# A nanobody against a MoaD/ThiS family protein

The surface this nanobody covers is a short helix bearing a pair of tryptophans, flanked by loops with both charged and uncharged side chains. It belongs to a MoaD/ThiS family protein from Candidatus Hadarchaeia. All structures and binding outcomes here are computed, not measured.

Target sequence: MVKIEARYLLMFYRYTNKWKEMIELGKERPTVRDFIEELRKRYGQKIIDALIDPKTGDVRYEPDLAEGKKAVRILLNGRMIWWLKGLDTELKDGDVIQLFG

Starting nanobody (VHH): QVQLQESGGGLVQAGGSLRLSCAASGTTFKNYIDGWYRQAPGKQREWVAGITSSGSTDYADFVKGRFTISRDNAKNTVFLQMNSLKPEDTAVYYCNRRDIRHPSRPGPWGKGTQVTVSS

Predicted structure:
């Protein structure tokens, strides 16, 4: 059981009506992908469409590559996940994920 | 597919400096993410520093301003300037380039270059 703190900033506050919440992930070694799937269950497809590029199935780009100037960022403990392993980045108990949009 | 060749490793005393190079060849992405990673014996590979094709950079916390990542576009080469080296920096250093559109898909790993810091 891995417990993470999700923080929702800018448009993500509007999708969730929360600044933050604790999310428990039942997998033994959960990833950012598992966290994204939990968000879909809680908040529907709209939040996923903001995070994931449907053409690639991967995380949307940094702002200079974002279509239509919608730039989103997924940070794990203050670090952009694209520096790490993207959606396959492993999560540990006590991690903080921030969504900016 | 892009091919990467790390170089510049070696044996250096604590407090010394080394400059690592990562030369990329073959077909590459217009928009990419380059990273330096390291793996010490018995540990998992960890991210050290990164630079995007647009020039944005970031560093792992343990760098603390000791390392600088840079790129020479004309030579298609990424550098890691390592100053104030510590024995804890001893590891095989790898570079990796990923398509920024698929950041979850690691590019091919190079052979790595050994950095050994003696006390």
């Amino acid at each position: 059981m891995v417990k993470i703190e999700a923080r929702y900033l800018l448009m993500f506050y509007r999708y969730t009506n929360k600044w933050k919440e604790m999310i428990e992930l039942g997998k033994e070694r959960p990833t950012v992908r598992d966290f994204i799937e939990e968000l879909r269950k809680r908040y529907g497809q709209k939040i996923i469409d903001a995070l994931i590029d449907p053409k690639t199935g991967d995380v949307r780009y940094e702002p200079d590559l974002a279509e239509g100037k919608k730039a989103v960022r997924i940070l794990l403990n203050g670090r952009m996940i694209w520096w790490l392993k993207g959606l396959d980045t492993e999560l540990k108990d006590g991690d903080v994920i921030q969504l900016f949009g | 597919q892009v091919q990467l060749q790390e170089s510049g490793g070696g044996l250096v005393q604590a407090g010394g400096s080394l400059r690592l190079s990562c030369a990329a060849s073959g077909t590459t992405f217009k928009n990419y993410i380059d990273g330096w990673y390291r793996q010490a014996p018995g540990k998992q590979r960890e991210w050290v520093a990164g630079i995007t094709s647009s020039g944005s950079t970031d560093y792992a916390d343990f760098v603390k301003g000791r390392f600088t990542i840079s790129r020479d576009n004309a030579k298609n080469t990424v550098f890691l300037q390592m100053n104030s080296l510590k024995p804890e920096d001893t590891a095989v250093y790898y570079c990796n380039r990923r398509d920024i559109r698929h950041p979850s898909r690691p590019g091919p790993w190079g052979k790595g270059t050994q950095v050994t810091v003696s006390s």

Residues are numbered sequentially along each chain, not by an antibody scheme. At the start, the binder's Ile33, Trp47, Thr52 and Arg98 meet the target helix around Trp82, Trp83 and Leu84. Binder Asp58 and Asp61 pair with target Arg79, while CDR3 runs along the target loop from Thr56 to Tyr61. Every replacement is in the binder, and each mutant is built from and compared with the incumbent, the best design so far.

## T57L and R101P

With T57L and R101P, the binder's predicted hold on the target is about unchanged, and the starting design stays. In CDR2, Leu57 only grazes target Trp83, as threonine does. In CDR3, Pro101 rests on target Thr56, whereas arginine lies against Tyr61. Binder Arg98 loses its hydrogen bond to the target's Trp83 backbone and Ile100 leaves Trp82, at no evident net cost.

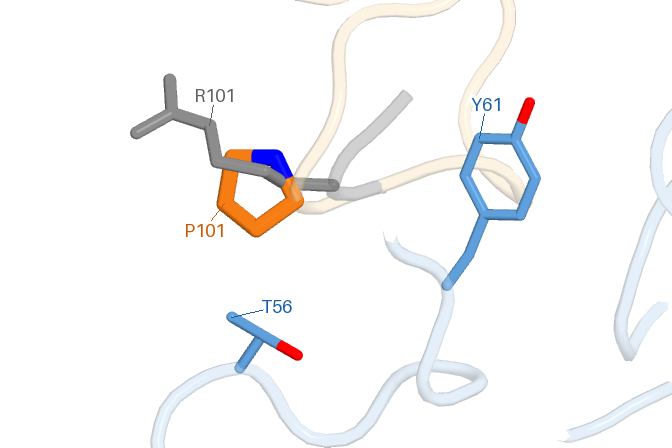
R101P beside target Thr56 and Tyr61, with the old side chain in gray, the new one in orange and target residues in blue. Throughout, dashed lines are the polar contacts of just the one model drawn; a bond that most other predictions lack is treated as absent in the text.

## S54R and R98F

The S54R, R98F mutant is dropped, as it is predicted to bind far worse. It has no reliable pose. Ser54 in CDR2 has no lasting contact to lose, but Arg98 in CDR3 hydrogen-bonds to the backbone of target Trp82, Trp83 and Leu84. A phenylalanine side chain cannot donate such bonds, making R98F the likelier cause.

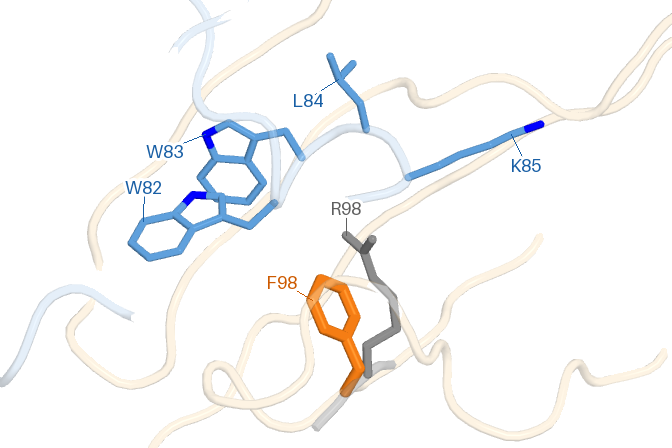
R98F with target Trp82, Trp83, Leu84 and Lys85.

## D58L, Y59H and R101Y

In silico, the affinity of the D58L, Y59H, R101Y mutant falls far below the incumbent's, and its placement is uncertain. Leucine cannot reproduce the salt bridge from binder Asp58, in CDR2, to target Arg79. That is a plausible cause, though binder Tyr59, whose backbone bonds to Arg79, and Arg101, which lies on target Tyr61, change too.

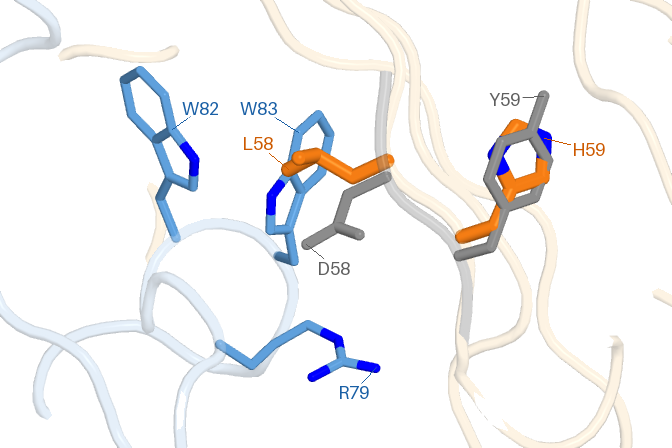
D58L and Y59H, laid onto the earlier design's pose, with target Arg79, Trp82 and Trp83.

## T57A and Y59Q

Under T57A and Y59Q, predicted affinity hardly moves, and the incumbent stays. Ala57 still just brushes target Trp83, and Gln59 keeps the hydrogen bond to target Arg79. That bond comes from the binder's backbone, which probably explains why the tyrosine ring is dispensable.

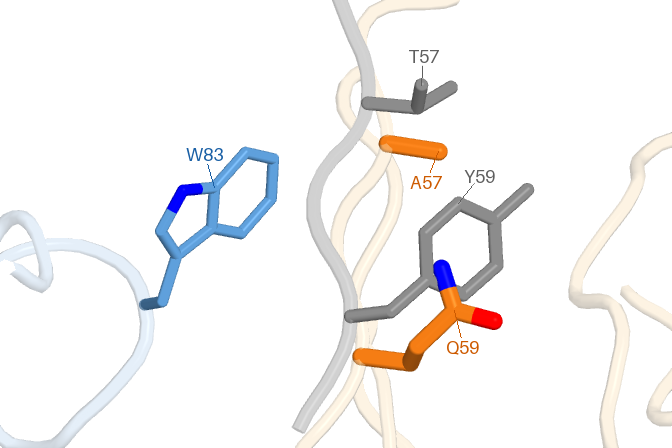
Y59Q and T57A with target Trp83.

## S56N, Y59K and R98L

With S56N, Y59K and R98L, the modelled hold loosens greatly and no dependable pose emerges. Binder Ser56 is marginal to target Trp83, and position 59 binds through its backbone, although lysine adds a positive charge near target Arg79. The stronger suspect is again the loss of Arg98, since leucine cannot hydrogen-bond to the helix backbone either.

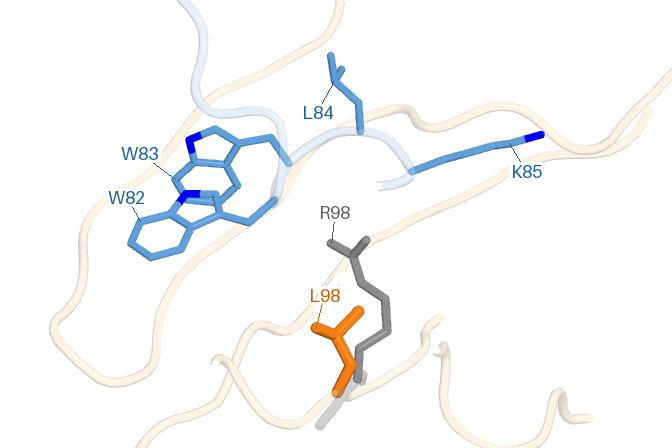
R98L with target Trp82, Trp83, Leu84 and Lys85.

## I33D and S104W

The I33D, S104W mutant is set aside, with far weaker predicted binding and no settled pose. Ile33 in CDR1 lies against target Trp82 and Trp83, a poor setting for a carboxylate. Ser104 in CDR3 fits against target Gly86 and hydrogen-bonds to target Asp58 and the Leu87 backbone. Tryptophan lacks its hydroxyl and may not fit, so either replacement could be responsible.

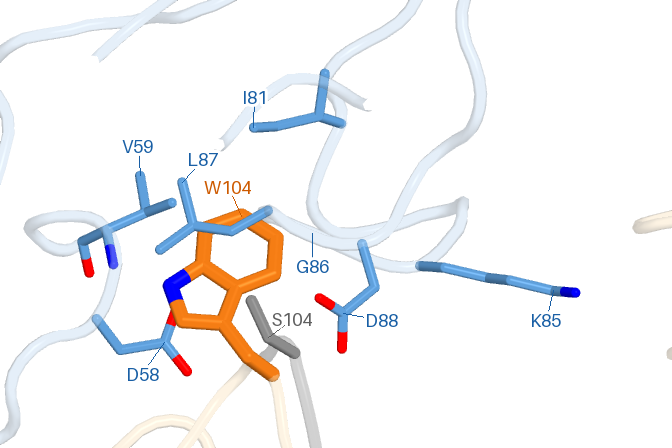
S104W, laid onto the earlier design's pose, with target Asp58, Gly86, Leu87 and their neighbours.

## I33V and P103D

The computed affinity of the I33V, P103D mutant declines relative to the incumbent. Val33 still reaches both target tryptophans. In CDR3, however, Pro103 sits against target Asp58, Val59 and Trp82, and aspartate brings a like charge close to that Asp58, so repulsion probably contributes. Binder Arg101 also moves from target Tyr61 to Glu62, and Arg98 loses its bond to the Trp83 backbone.

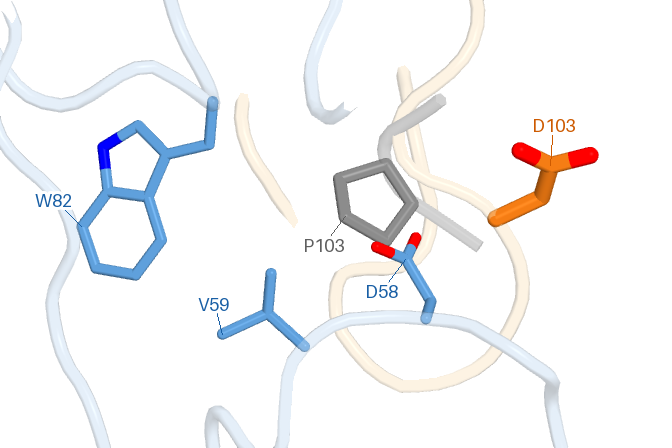
P103D with target Asp58, Val59 and Trp82.

## D58L, I100G and P103L

Under D58L, I100G and P103L, predicted affinity drops steeply, leaving no trustworthy pose. Binder Asp58 again loses the charge that pairs with target Arg79, and glycine removes the CDR3 side chain that packs against target Tyr61 and Trp82. With those changes alongside it, leucine at 103 cannot be judged separately.

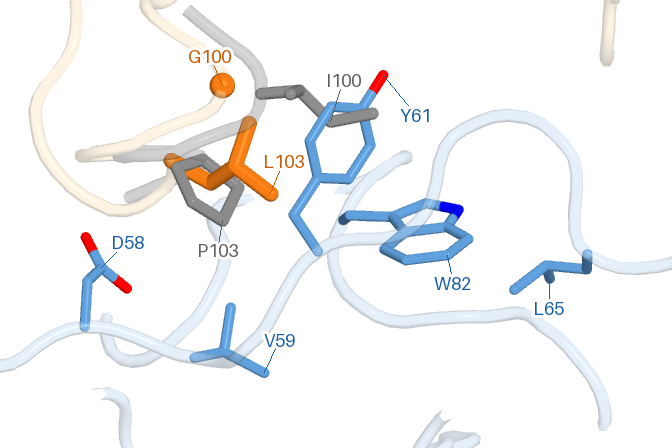
P103L and I100G with target Asp58, Val59, Tyr61, Leu65 and Trp82.

## I33R, Y59T and R105I

With I33R, Y59T and R105I, the predicted hold loosens. Arg33 still lies on the target tryptophans and Thr59 keeps the backbone bond to Arg79, while Ile105 gives up only a faint contact with target Asp58. Elsewhere, binder Arg98 loses its bonds to the Trp82 and Trp83 backbone, and framework Trp47 leaves target Leu84. A long, charged residue at 33 may disturb the fit around the helix.

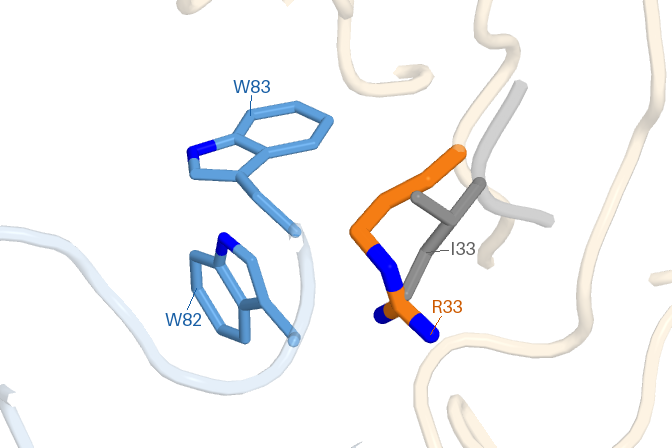
I33R with target Trp82 and Trp83.

## N31D and G107A

The N31D, G107A mutant is predicted to bind better and becomes the incumbent. Asn31 in CDR1 has no persistent contact, whereas Asp31 settles against target Tyr61. Position 107 in CDR3 makes no lasting contact as glycine or alanine. The Tyr61 contact is the visible gain, but alanine could also help by stiffening the loop. Both replacements carry forward.

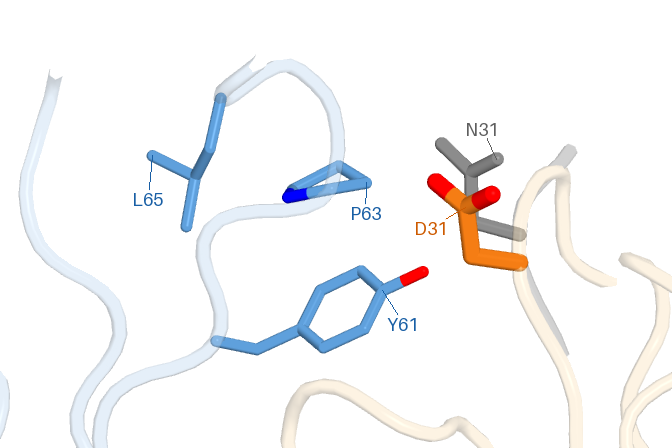
N31D with target Tyr61, Pro63 and Leu65.

## D31S, S56L and D58N

In silico, the D31S, S56L, D58N mutant has far lower affinity than the incumbent. Ser31 lets go of target Tyr61. Binder Asn58 stays against Trp83 but, being neutral, forms no salt bridge with Arg79. Leu56 now packs against Trp83 and framework Tyr37 bonds to the target's Leu84 backbone, yet these gains apparently do not make up for losing the aspartates.

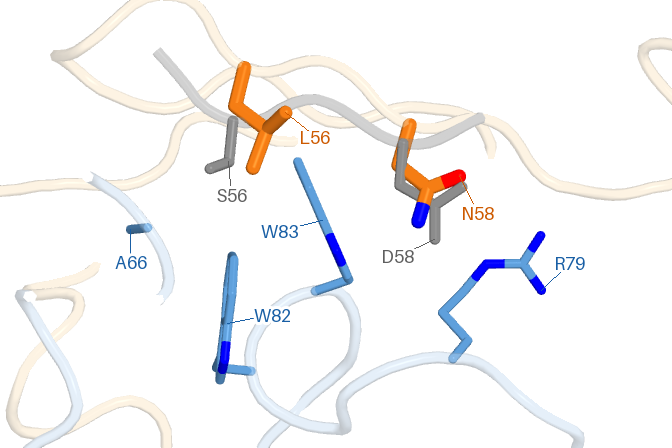
D58N and S56L with target Ala66, Arg79, Trp82 and Trp83.

## D34P, S56A and S104T

Under D34P, S56A and S104T, modelled affinity moves sharply downward, and the pose is unresolved. Threonine keeps a hydroxyl, but its extra methyl may crowd the spot where Ser104 bonds to target Asp58 and Leu87. Binder Ser56 is peripheral and Asp34 has no stable contact, though proline at 34 could distort the nanobody's own backbone. The cause remains open.

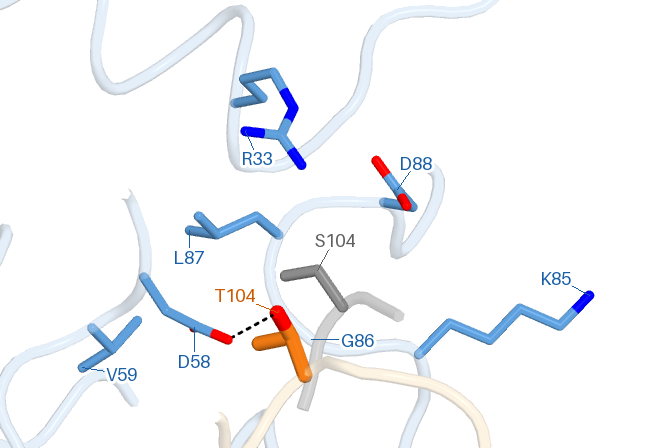
S104T with target Asp58, Gly86, Leu87 and their neighbours.

## R101G, H102R and P103G

With R101G, H102R and P103G, all in CDR3, the predicted hold loosens markedly. The pose shifts, and binder residues 31, 100 and 101 all leave target Tyr61. Arg102 only skims target Thr56, on which histidine packs. Gly103 trades proline's packing on target Asp58 and Trp82 for a backbone bond with Thr56. The glycines probably leave the loop too flexible and with too little packing surface.

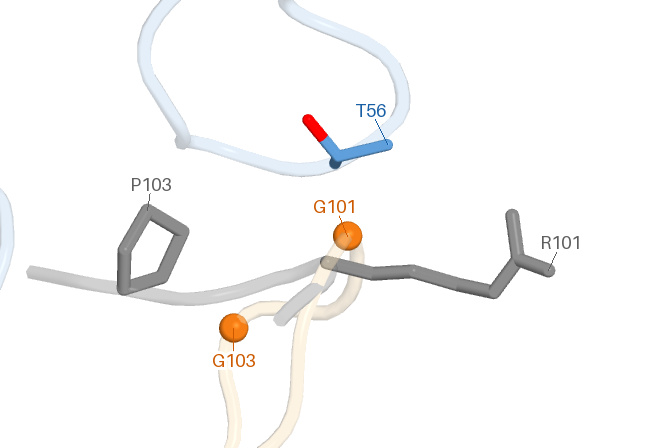
P103G and R101G with target Thr56, the old binder laid onto the new pose.

## H102R and P103G

The H102R, P103G mutant is also dropped for far weaker predicted binding, so the previous loss does not require R101G. Arg102 and Gly103 merely brush target Thr56 and Asp58, respectively. Binder Asp31 and Arg101 leave Tyr61, and the Ser104 side chain loses its bond to target Asp58. The original pair seems to position its neighbours as well as make its own contacts.

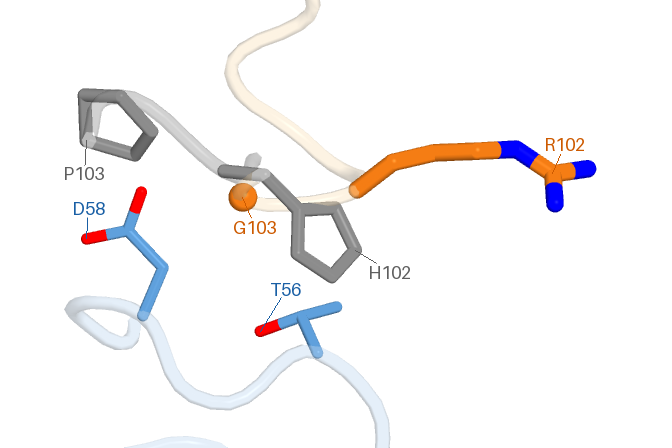
P103G and H102R with target Thr56 and Asp58, the old binder laid onto the new pose.

## I100L and R105K

The computed affinity of the I100L, R105K mutant is lower than the incumbent's. Leu100 packs against target Tyr61 and Trp82 as isoleucine does, and Lys105 remains at the fringe, near target Thr56 and Asp58. Framework residues Tyr37, Gln44 and Arg45 even gain contacts. The contacts do not explain this decline.

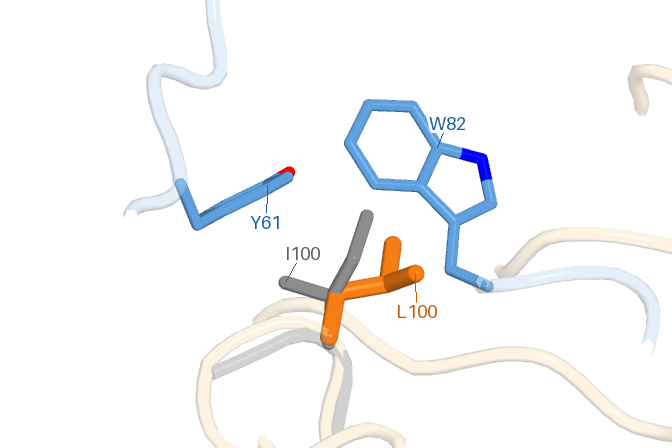
I100L with target Tyr61 and Trp82.

## T57V and P103I

Under T57V and P103I, predicted affinity moves upward, and both replacements enter the incumbent. Val57 remains marginal to target Trp83. Ile103 keeps the packing on Trp82 and adds a backbone hydrogen bond to target Asp58, plausibly through the amide hydrogen that proline lacks. The backbone of binder Arg101 also bonds to target Thr56. These gains seem to outweigh the lost contacts of binder Trp47 with Leu84 and Arg98 with the Trp83 backbone.

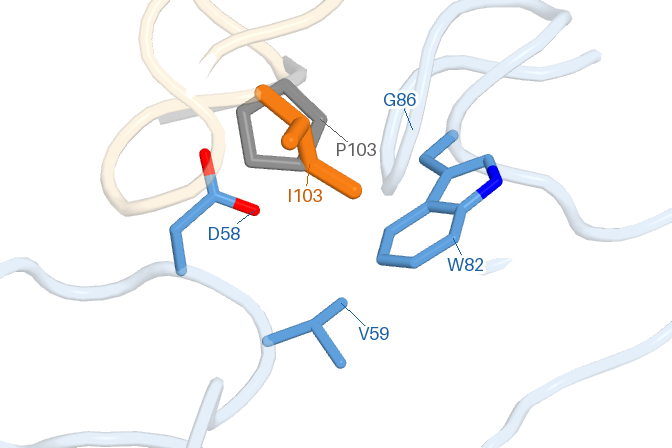
P103I with target Asp58, Val59, Trp82 and Gly86.

## D31E and I33V

With D31E and I33V, the modelled hold is essentially unchanged, and neither is kept. The longer Glu31 moves from target Tyr61 to Glu62, gaining packing but meeting a like charge. Binder Arg101 leaves Tyr61 as Ile103 reaches it. Val33 again covers both tryptophans, which supports the idea that P103D caused the decline in the earlier I33V mutant.

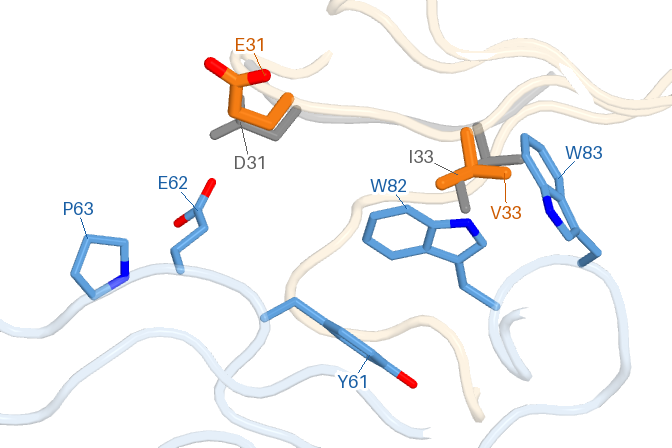
I33V and D31E with target Tyr61, Glu62, Pro63, Trp82 and Trp83.

## S53N, I100L and P106I

The S53N, I100L, P106I mutant is a keeper, with better predicted binding. Position 53 in CDR2 makes no lasting contact before or after, and Leu100 preserves the packing on target Tyr61 and Trp82. Unlike proline, Ile106 in CDR3 packs against target Lys85, presumably along its aliphatic stretch. Binder Tyr37 gains a bond to the Trp83 backbone and Ile103 reaches target Ile81, while the Thr52 contact with Trp82 and the Arg101 bond to Thr56 disappear. Since I100L also occurs in a weaker mutant, P106I is the more likely contributor, though it is not isolated.

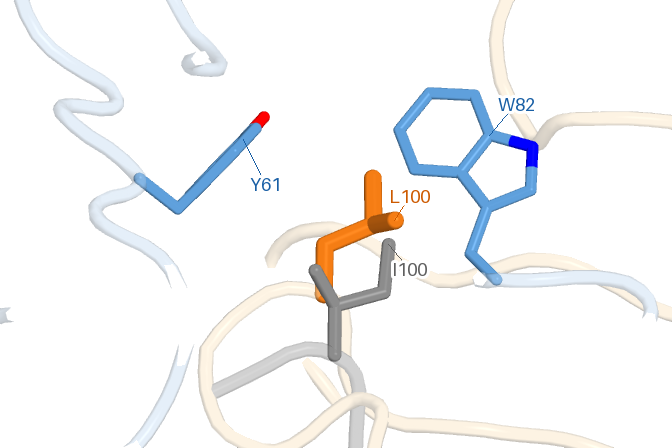
I100L with target Tyr61 and Trp82.

## The final design

This last mutant is the best overall, with a confidently modelled interface and far better predicted binding than the start. It carries N31D, S53N, T57V, I100L, P103I, P106I and G107A.

Final sequence: QVQLQESGGGLVQAGGSLRLSCAASGTTFKDYIDGWYRQAPGKQREWVAGITNSGSVDYADFVKGRFTISRDNAKNTVFLQMNSLKPEDTAVYYCNRRDLRHISRIAPWGKGTQVTVSS

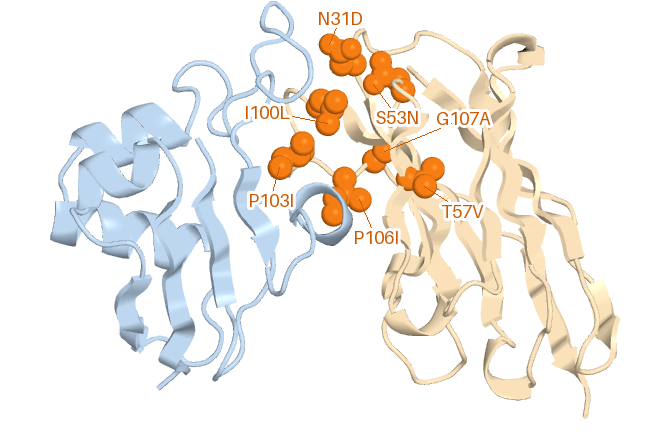
The whole final complex, with the target in pale blue, the binder in pale orange and side chains that differ from the start as orange spheres.

## What this target wants from a binder

The predictions favor nonpolar cover for target Trp82 and Trp83, supplied by binder Trp47, Thr52, isoleucine or valine at 33, and leucine or isoleucine at 100. They also favor hydrogen-bond donors for the helix backbone, chiefly Arg98, joined by Tyr37 in the final model. Target Tyr61 suits Asp31, which ends up hydrogen-bonded to it, with binder residues 100 and 101 packed alongside.

Along CDR3, the favored pattern is His102 against target Thr56, Ile103 for both packing and a backbone bond to target Asp58, a small hydroxyl-bearing Ser104, and Ile106 against Lys85.

Target Arg79 appears to want acidic partners. Binder Asp61 provides the final salt bridge. Binder Asp58 is not among the final contacts, but every mutant replacing it is predicted to be far worse, so it is safer kept. Binder position 57 tolerates several side chains, and 59 accepts glutamine.

The predictions argue against hydrophobic replacements for Arg98, charge at 33, aspartate or glycine at 103, and added bulk at 104. Because every mutant combines replacements, these preferences are inferences rather than isolated effects.